User: How can a small helical binder grip a site that mixes exposed tryptophans with acidic, basic and polar side chains? The target is a bacterial UBP-type domain-containing protein.

Target sequence: MKTCDHTDTIRDVVPSALGCEECLKVGSPWVHLRLCRSCGHVGCCDNSPLKHARAHFKETAHPIIEGYDPPEGWGWCYVDREEIALPNQIPQRGPIPRFV

Starting 86-residue minibinder: QNIIKRILKILYKVVIKTSSFSKKIKKKFLKLEKKILKGNFSEKEAKRLLRKFAFELNEENDKYMEIIKKLASKKDVRLIRNTLSV

A model of the two together, with the target as the first chain:
């Protein structure tokens, strides 16, 4: 596991939606999904048009996301600006609609 | 290693050949490129380093993916999205 001062914030969260929750409300596509490991927010990645995972970090200061769809087995800490290892992966809640 | 070199070529065009990024970012890229090409990094480790750099590109210019779309094939755009996205 990478040395990161924020790994104690990682929780076994429940994903908030079957896609990026903000994109679903406004009809925006996303590229990849990210899961907030503090609260379960499902947002879209930095290569998506609206970048909702980064916006969630800026609003909440929740430091760590998981590569969620596709499941990639890594985490990212926005505060430390580093990829980290996660203690476990959160299962997807069901089929994820593709918005690309 | 072929995938890493392909990504480096795409990023070279985006970062070095355009005027869209600062001198600081250009210097960081050239240092990183040399480190990856000289080093004994696994593909996984090289991807991790490049993902961190892509995060910094996105912070400096949130239009960087639009720049990539203008300069790279659709296949190469997908490669960048799938490999370097945070």
């Amino acid at each position: 596991m990478k040395t990161c001062d924020h790994t104690d914030t990682i929780r076994d969260v429940v994903p908030s939606a079957l896609g990026c929750e903000e994109c679903l409300k406004v009809g925006s596509p996303w590229v990849h999904l990210r899961l907030c490991r503090s609260c379960g927010h499902v947002g879209c990645c930095d290569n998506s048009p609206l970048k909702h995972a980064r916006a969630h970090f800026k609003e909440t200061a929740h430091p760590i996301i998981e590569g969620y769809d596709p499941p990639e087995g890594w985490g990212w800490c926005y505060v430390d600006r580093e990829e980290i290892a996660l203690p476990n992966q959160i299962p997807q809640r069901g089929p994820i609609p593709r918005f690309v | 290693q072929n995938i890493i070199k392909r990504i480096l070529k795409i990023l070279y065009k985006v970062v070095i050949k355009t005027s869209s990024f600062s001198k600081k970012i250009k210097k960081k890229f050239l240092k990183l490129e040399k480190k990856i090409l000289k080093g004994n990094f696994s593909e996984k480790e090289a991807k991790r380093l490049l993902r961190k750099f892509a995060f910094e590109l996105n912070e400096e210019n949130d239009k960087y993916m639009e720049i990539i779309k203008k300069l790279a094939s659709k296949k190469d755009v997908r490669l960048i999205r799938n490999t370097l996205s945070v």

Model: It has to cover the aromatic surface while giving nearby charged and polar groups partners to replace the water they lose. Every structure and binding effect discussed here is a computational prediction, with no laboratory measurement behind it.

User: Call the best design so far the parent. Is D62P/M65F/R81Y/T83I neutral as far as binding goes?

Model: Yes, it is predicted to be neutral, so the parent stays. Binder Phe65 rests on target Asn47 as methionine did. Binder Tyr81 keeps the arginine's contacts with target Val31 and Asn47, adding a backbone hydrogen bond to His32. Binder Pro62 only grazes the target, and Ile83 makes no lasting contact.

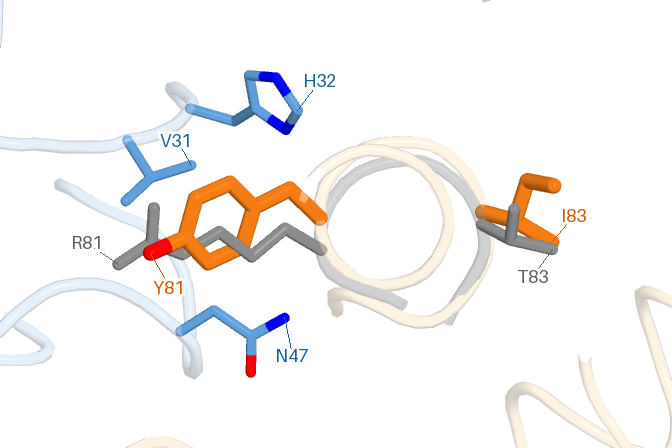
R81Y and T83I near target Val31, His32 and Asn47, with old side chains gray, new ones orange and target residues blue. The close-ups each come from a single predicted structure, whose polar contacts are dashed; the description keeps to bonds found in a majority of the models.

User: Tell me whether Y64F gains or loses affinity.

Model: Neither; predicted affinity is about unchanged, and the parent stays. Removing the hydroxyl in binder helix 4 ends its hydrogen bond to target Asn47, and binder Asn58 loses its bond to target Asp46. These bonds seem dispensable, perhaps because water can replace them.

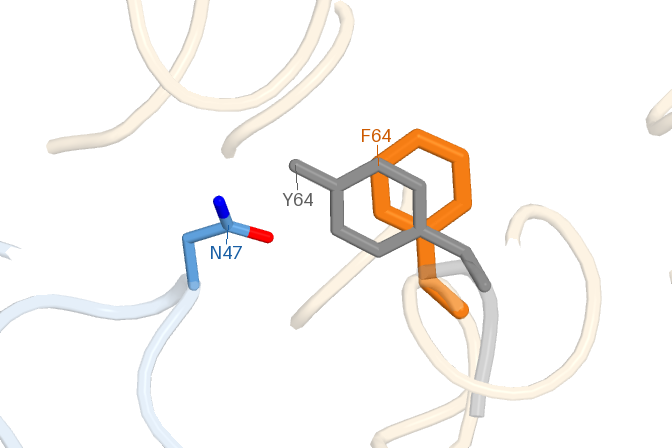
Y64F beside target Asn47.

User: What verdict would you give K52L?

Model: Unfavourable; modelled binding goes down. Lys52, in binder helix 3, lies against target Trp76 and forms a salt bridge with Glu82. Leucine could supply hydrocarbon but no charge, which probably explains the loss, though the mutant cannot be placed reliably.

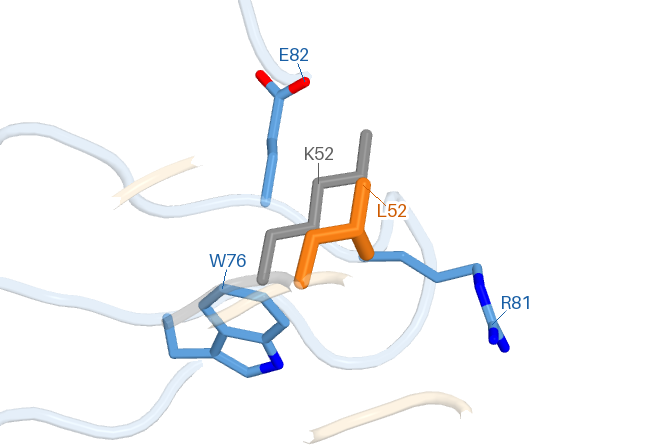
K52L with target Trp76, Arg81 and Glu82.

User: Does V86D reduce affinity?

Model: Yes, predicted affinity falls sharply, leaving no dependable pose. The binder's terminal Val86 sits on target Trp76 and bonds backbone to backbone with Asp46. Aspartate would bring extra negative charge to an aromatic surface beside an acid, a likely mismatch.

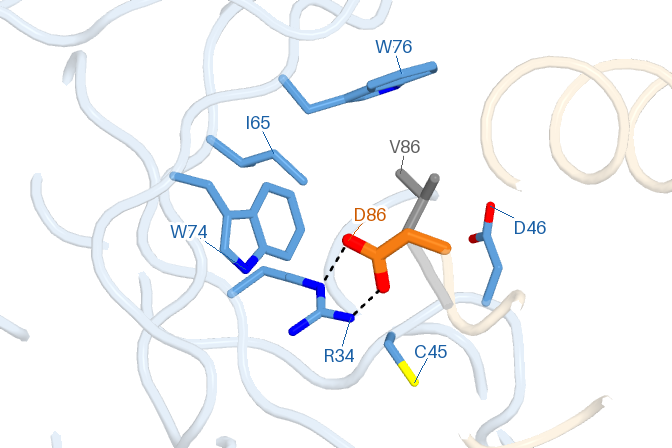
V86D with target Arg34, Asp46, Trp74 and Trp76.

User: Is it correct to say that F55L outperforms the parent?

Model: No, it is predicted to underperform badly. Phe55, in binder helix 3, nestles among target Arg54, Trp76, Tyr78 and Arg81. The mutant's placement is uncertain, but leucine is also hydrophobic, so the ring's size and flat shape appear to matter.

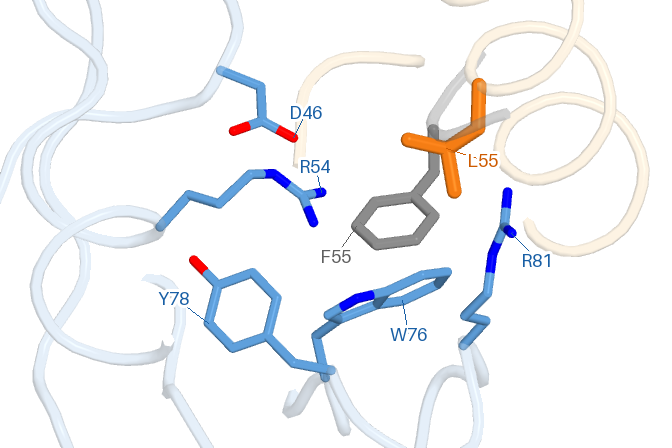
F55L among target Arg54, Trp76, Tyr78 and Arg81.

User: Give a verdict on F55H/E59D/R81K/N82D: tighter, looser or the same?

Model: Looser in the prediction, with no trustworthy pose. Histidine makes the binder's ring at 55 smaller and more polar. Aspartate shortens binder Glu59, which pairs with target Arg54 and Arg81. Binder Arg81 and Asn82, in helix 5, also change, disturbing contacts around target Val31 and His32. No single change can be blamed.

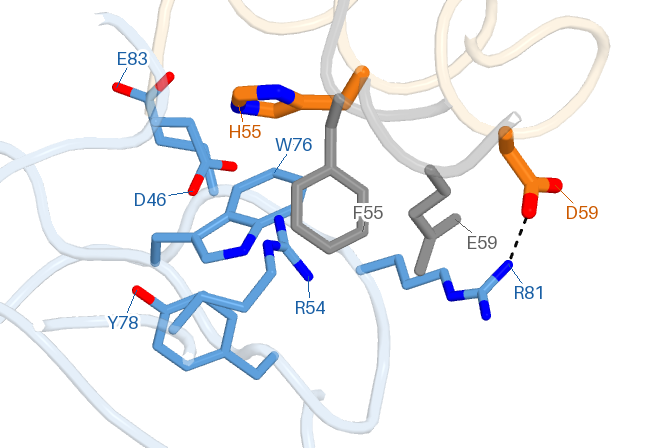
F55H and E59D with target Arg54, Trp76, Tyr78 and Arg81.

User: Is R51N/F55M/N58T/N82T neutral for binding?

Model: No, it is predicted to be strongly detrimental, and its binding mode is unresolved. Binder Arg51 lies on target Trp74 and pairs with Glu83; asparagine lacks that reach and charge. The Phe55 ring goes too, while threonines replace the binder asparagines that bond to target Asp46 and His32. Any of these could contribute.

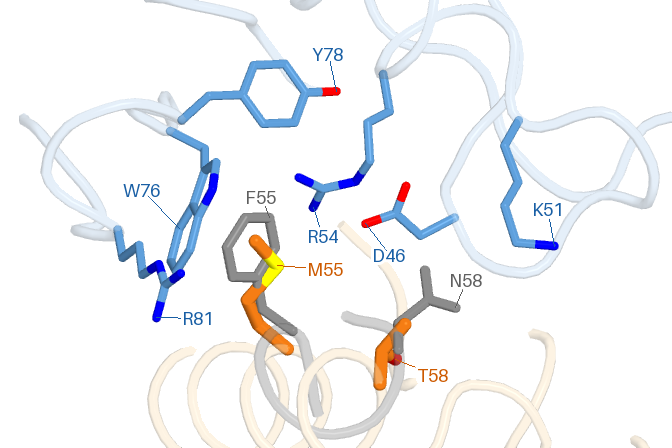
F55M and N58T with target Asp46, Arg54, Trp76 and Tyr78.

User: Does R48N/K52H/N58Y/V86E gain or lose affinity?

Model: It loses a great deal of predicted affinity, and no reliable pose emerges. Binder Arg48 and Lys52 give up their positive charge near target Glu83 and Glu82, and a bulky tyrosine replaces the asparagine facing target Asp46. An acid at binder position 86 echoes V86D, though its share is unknown.

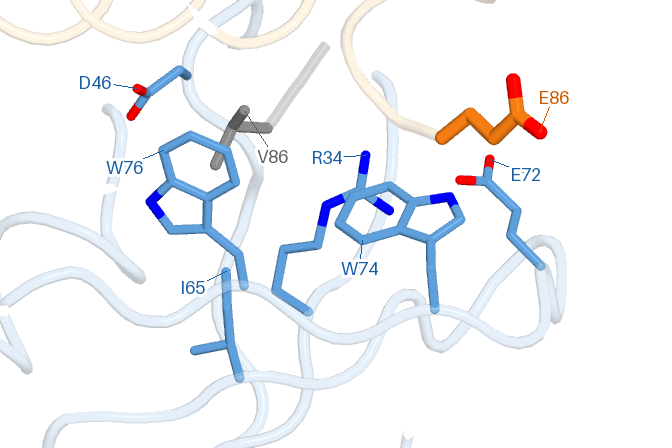
V86E overlaid on the parent's pose, near target Arg34, Asp46, Trp74 and Trp76.

User: What is your verdict on M65Y?

Model: Favourable; computed binding goes up, and this becomes the parent. Tyrosine in binder helix 4 leans on target Asn47, as methionine did. Meanwhile binder Tyr64 loses its hydrogen bond to that residue, Ser85 moves off it, and Asn58 loses its bond to target Asp46. A rigid ring may cover the amide better, but the contacts do not explain the gain.

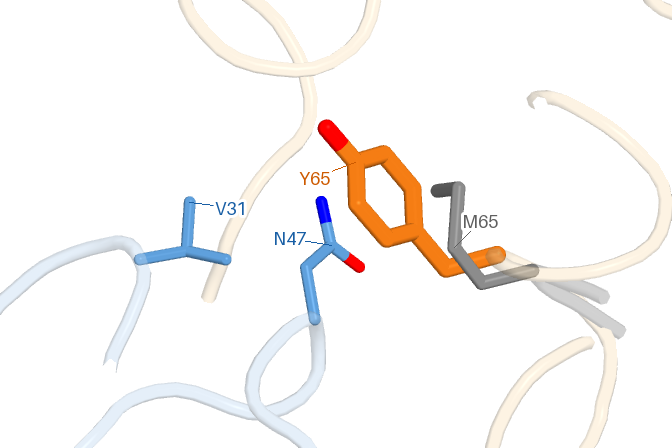
M65Y with target Val31 and Asn47.

User: Does E59D/Y65F/R81Q/S85E reduce affinity?

Model: Yes, predicted affinity drops steeply, although much of the interface survives. Binder Asp59 still pairs with target Arg54 and Arg81, and Phe65 touches target Asp46 and Asn47. Binder Gln81 shifts from target Val31 and His32 to Asn47, and Lys52 leaves target Trp76. Binder Glu85 keeps only the backbone bond to target Arg34 and settles against Asn47. Added acid near target Asp46 might hurt, but the cause is not isolated.

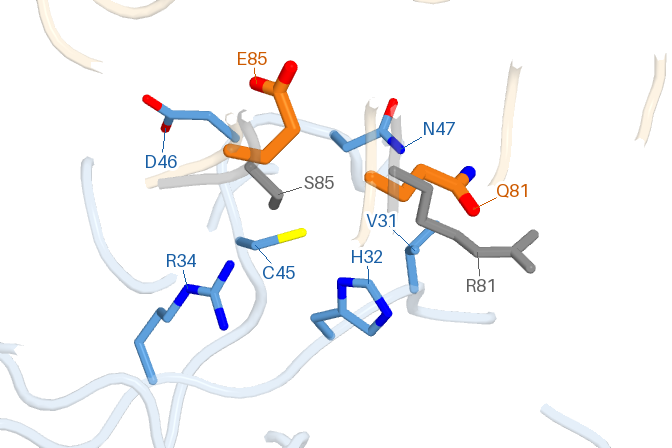
S85E and R81Q with target Val31, His32, Arg34, Asp46 and Asn47.

User: Does N58M/E59L/Y65K/V86Q outperform the parent?

Model: No, it is predicted to fall far short, without a credible pose. Binder positions 58 and 59 turn hydrophobic opposite target Asp46, Arg54 and Arg81, while 65 and 86 trade packing side chains for more polar ones. Together these plausibly reverse the pattern the surface suits.

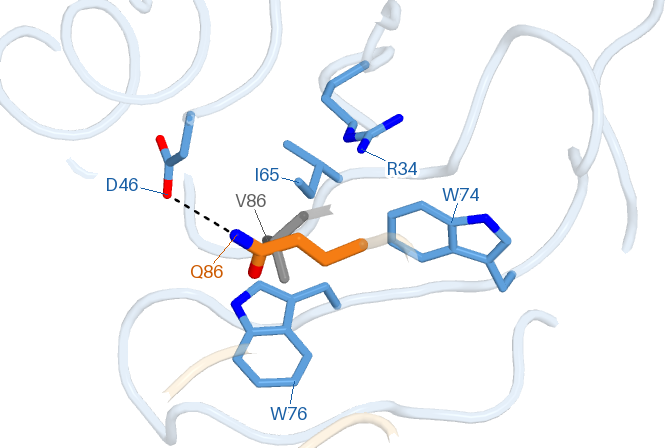
V86Q with target Arg34, Asp46, Trp74 and Trp76.

User: Is S85G tighter, looser or the same?

Model: About the same by prediction, so the parent stays. This binder loop residue loses its side-chain hydrogen bond to target Arg34 but keeps the backbone one, suggesting the hydroxyl adds little. Elsewhere, binder Phe55 trades target Arg54 for Trp74, and Arg48 loses a salt bridge to target Glu82.

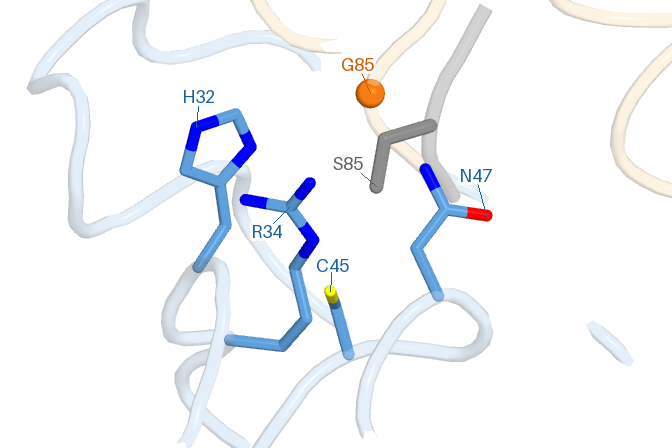
S85G with target His32, Arg34, Cys45 and Asn47.

User: Is A54W/E56L/Y64F/S85G neutral for binding?

Model: No, it is predicted to be strongly beneficial and becomes the parent. In binder helix 3, Trp54 covers target Asn47 and hydrogen bonds to it, where alanine made no steady contact. Leu56 rests on target Arg81, which glutamate only brushed. Binder Gly85 now bonds through its backbone to target Trp74, Phe55 moves off target Arg54 and reaches Ile65 and Trp74, and Phe64 remains peripheral. Y64F and S85G were each neutral alone, which points to the new helix packing, although the changes may cooperate.

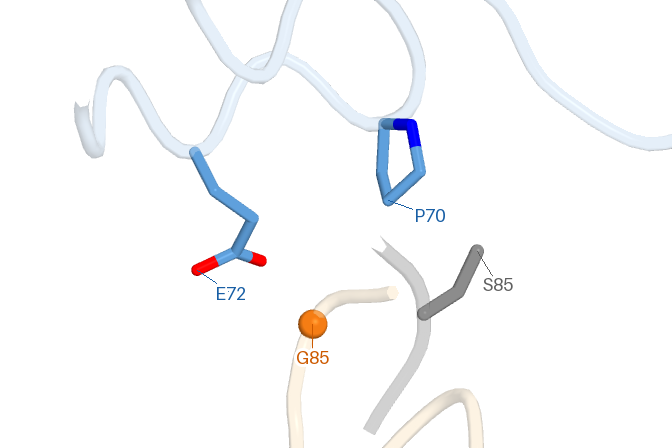
S85G near target Pro70 and Glu72, with the old binder overlaid on the new pose.

User: Does G85P gain or lose affinity?

Model: It loses heavily in the model. Proline contacts target His32, Asn47 and Arg34, but the backbone bond to Trp74 disappears. Binder Val86 loses its bond to target His32, and Phe55 leaves target Ile65. Proline's rigid ring and missing amide hydrogen probably prevent a tail arrangement that glycine allows.

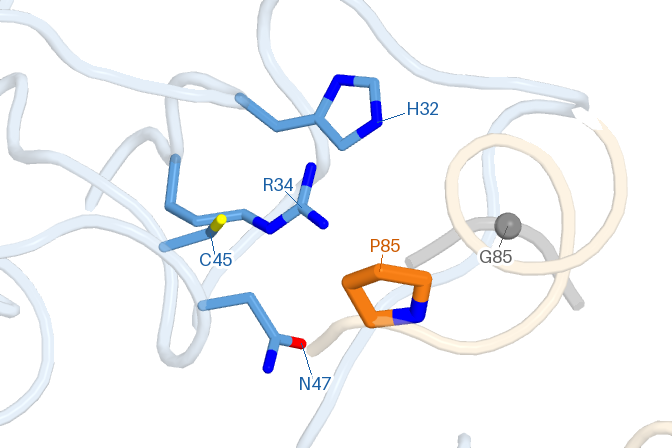
G85P near target His32, Arg34 and Asn47, with the old binder overlaid on the new pose.

User: How would you judge R48K/N58G/E59R/D62G?

Model: Very unfavourable; predicted binding goes down, and the pose is uncertain. Arginine at binder 59 would face target Arg54 and Arg81, turning attraction into repulsion. Glycine at 58 removes contacts with target Asp46 and Asn47 and may loosen the helix. The changes at binder 48 and 62 look milder, but the effects cannot be separated.

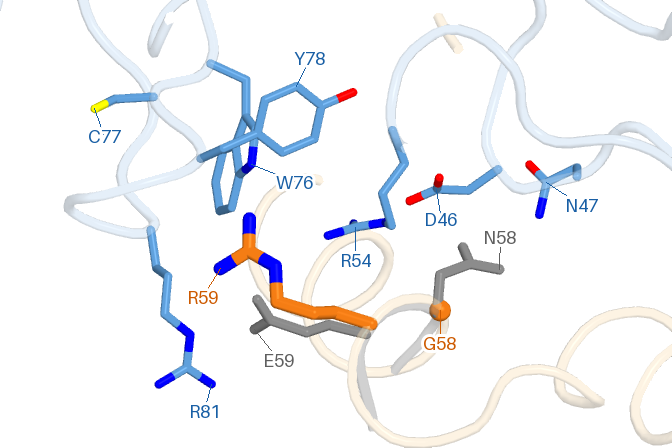
E59R and N58G overlaid on the parent's pose, with target Asp46, Asn47, Arg54 and Arg81.

User: Does R48H/R51Q/E59Q/R81H reduce affinity?

Model: Yes, expected affinity decreases greatly, with no convincing placement. Glutamines cannot keep the salt bridges from binder Arg51 to target Glu83, or from binder Glu59 to the target arginines. Histidines also shorten the binder side chains touching target Glu83 and His32. Lost charge pairing is a reasonable inference.

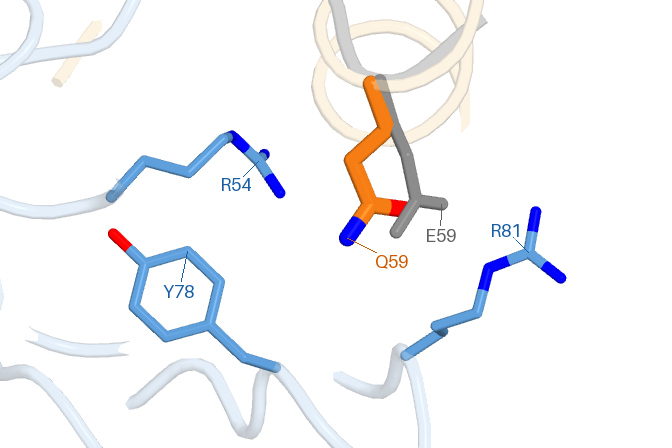
E59Q overlaid on the parent's pose, with target Arg54, Tyr78 and Arg81.

User: Is it correct that R51I/D62L/G85S/V86A outperforms the parent?

Model: No, it is predicted to do much worse, and its pose is undetermined. Isoleucine at binder 51 cannot pair with target Glu83, while Leu62 alters a marginal contact. Serine and alanine reshape the tail, whose backbone bonds to target Trp74, His32 and Arg34. Earlier parents carried Ser85, so serine is not an obvious culprit.

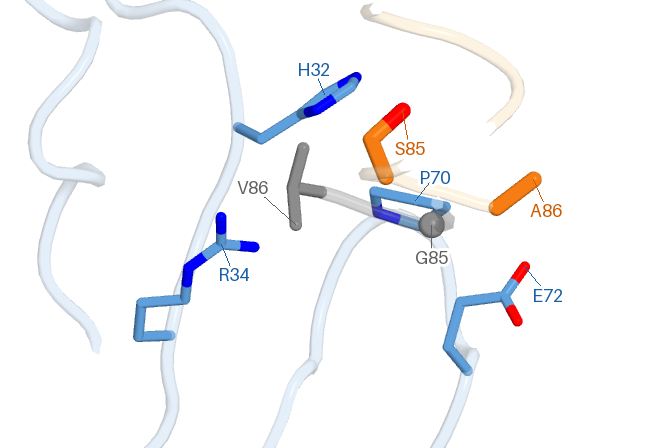
G85S and V86A overlaid on the parent's pose, with target His32, Arg34, Pro70 and Glu72.

User: And S20K/F41Y/V86I: tighter, looser or the same?

Model: Tighter, according to the prediction, so it becomes the parent. Binder Ile86 keeps valine's backbone bonds to target His32 and Arg34, and loop positions 20 and 41 stay clear of the target. Binder Asn58 loses its bond to target Asn47, and Glu59 its salt bridge to target Arg54. These contacts leave the improvement unexplained.

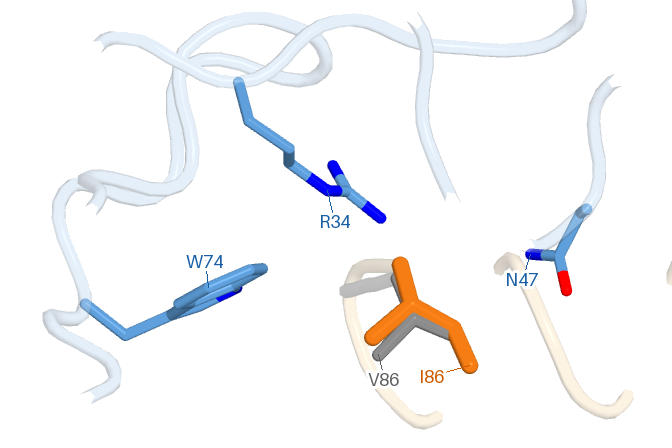
V86I with target Arg34, Asn47 and Trp74.

User: Which design is best overall?

Model: That last mutant, which carries S20K/F41Y/A54W/E56L/Y64F/M65Y/S85G/V86I. It is predicted to bind far better than the start, with a confidently modelled interface.

Final sequence: QNIIKRILKILYKVVIKTSKFSKKIKKKFLKLEKKILKGNYSEKEAKRLLRKFWFLLNEENDKFYEIIKKLASKKDVRLIRNTLGI

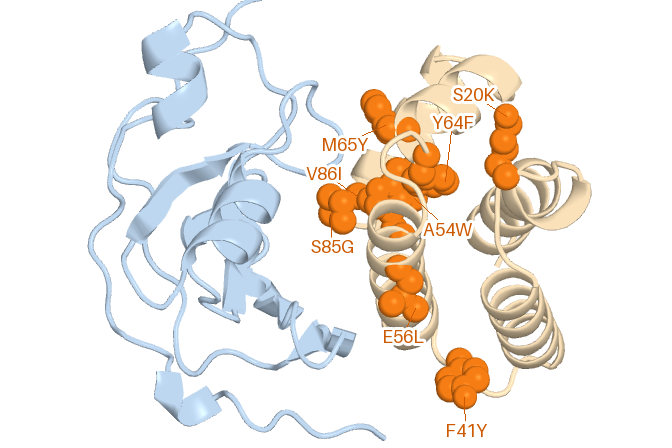
The final complex, with the target pale blue, the binder pale orange and side chains that differ from the start as orange spheres.

User: What does this target want from a binder?

Model: The predictions favor an interface carried by binder helix 3, with Phe55 against target Ile65, Trp74 and Trp76. Long positive side chains at binder 51 and 52 lie over those tryptophans and pair with target Glu83 and Glu82, while binder Glu59 meets target Arg81. The best designs also cover target Asn47 with binder Trp54 and Tyr65, and target Arg81 with binder Leu56, though only the tyrosine has support from a single change.

In the binder's tail, the predictions favor glycine at 85 and valine or isoleucine at 86, with the backbone bonding to target Trp74, His32 and Arg34. They argue against leucine at binder 52 or 55, proline at 85 and an acid at 86, and, less directly, against removing the charges at 51 and 59.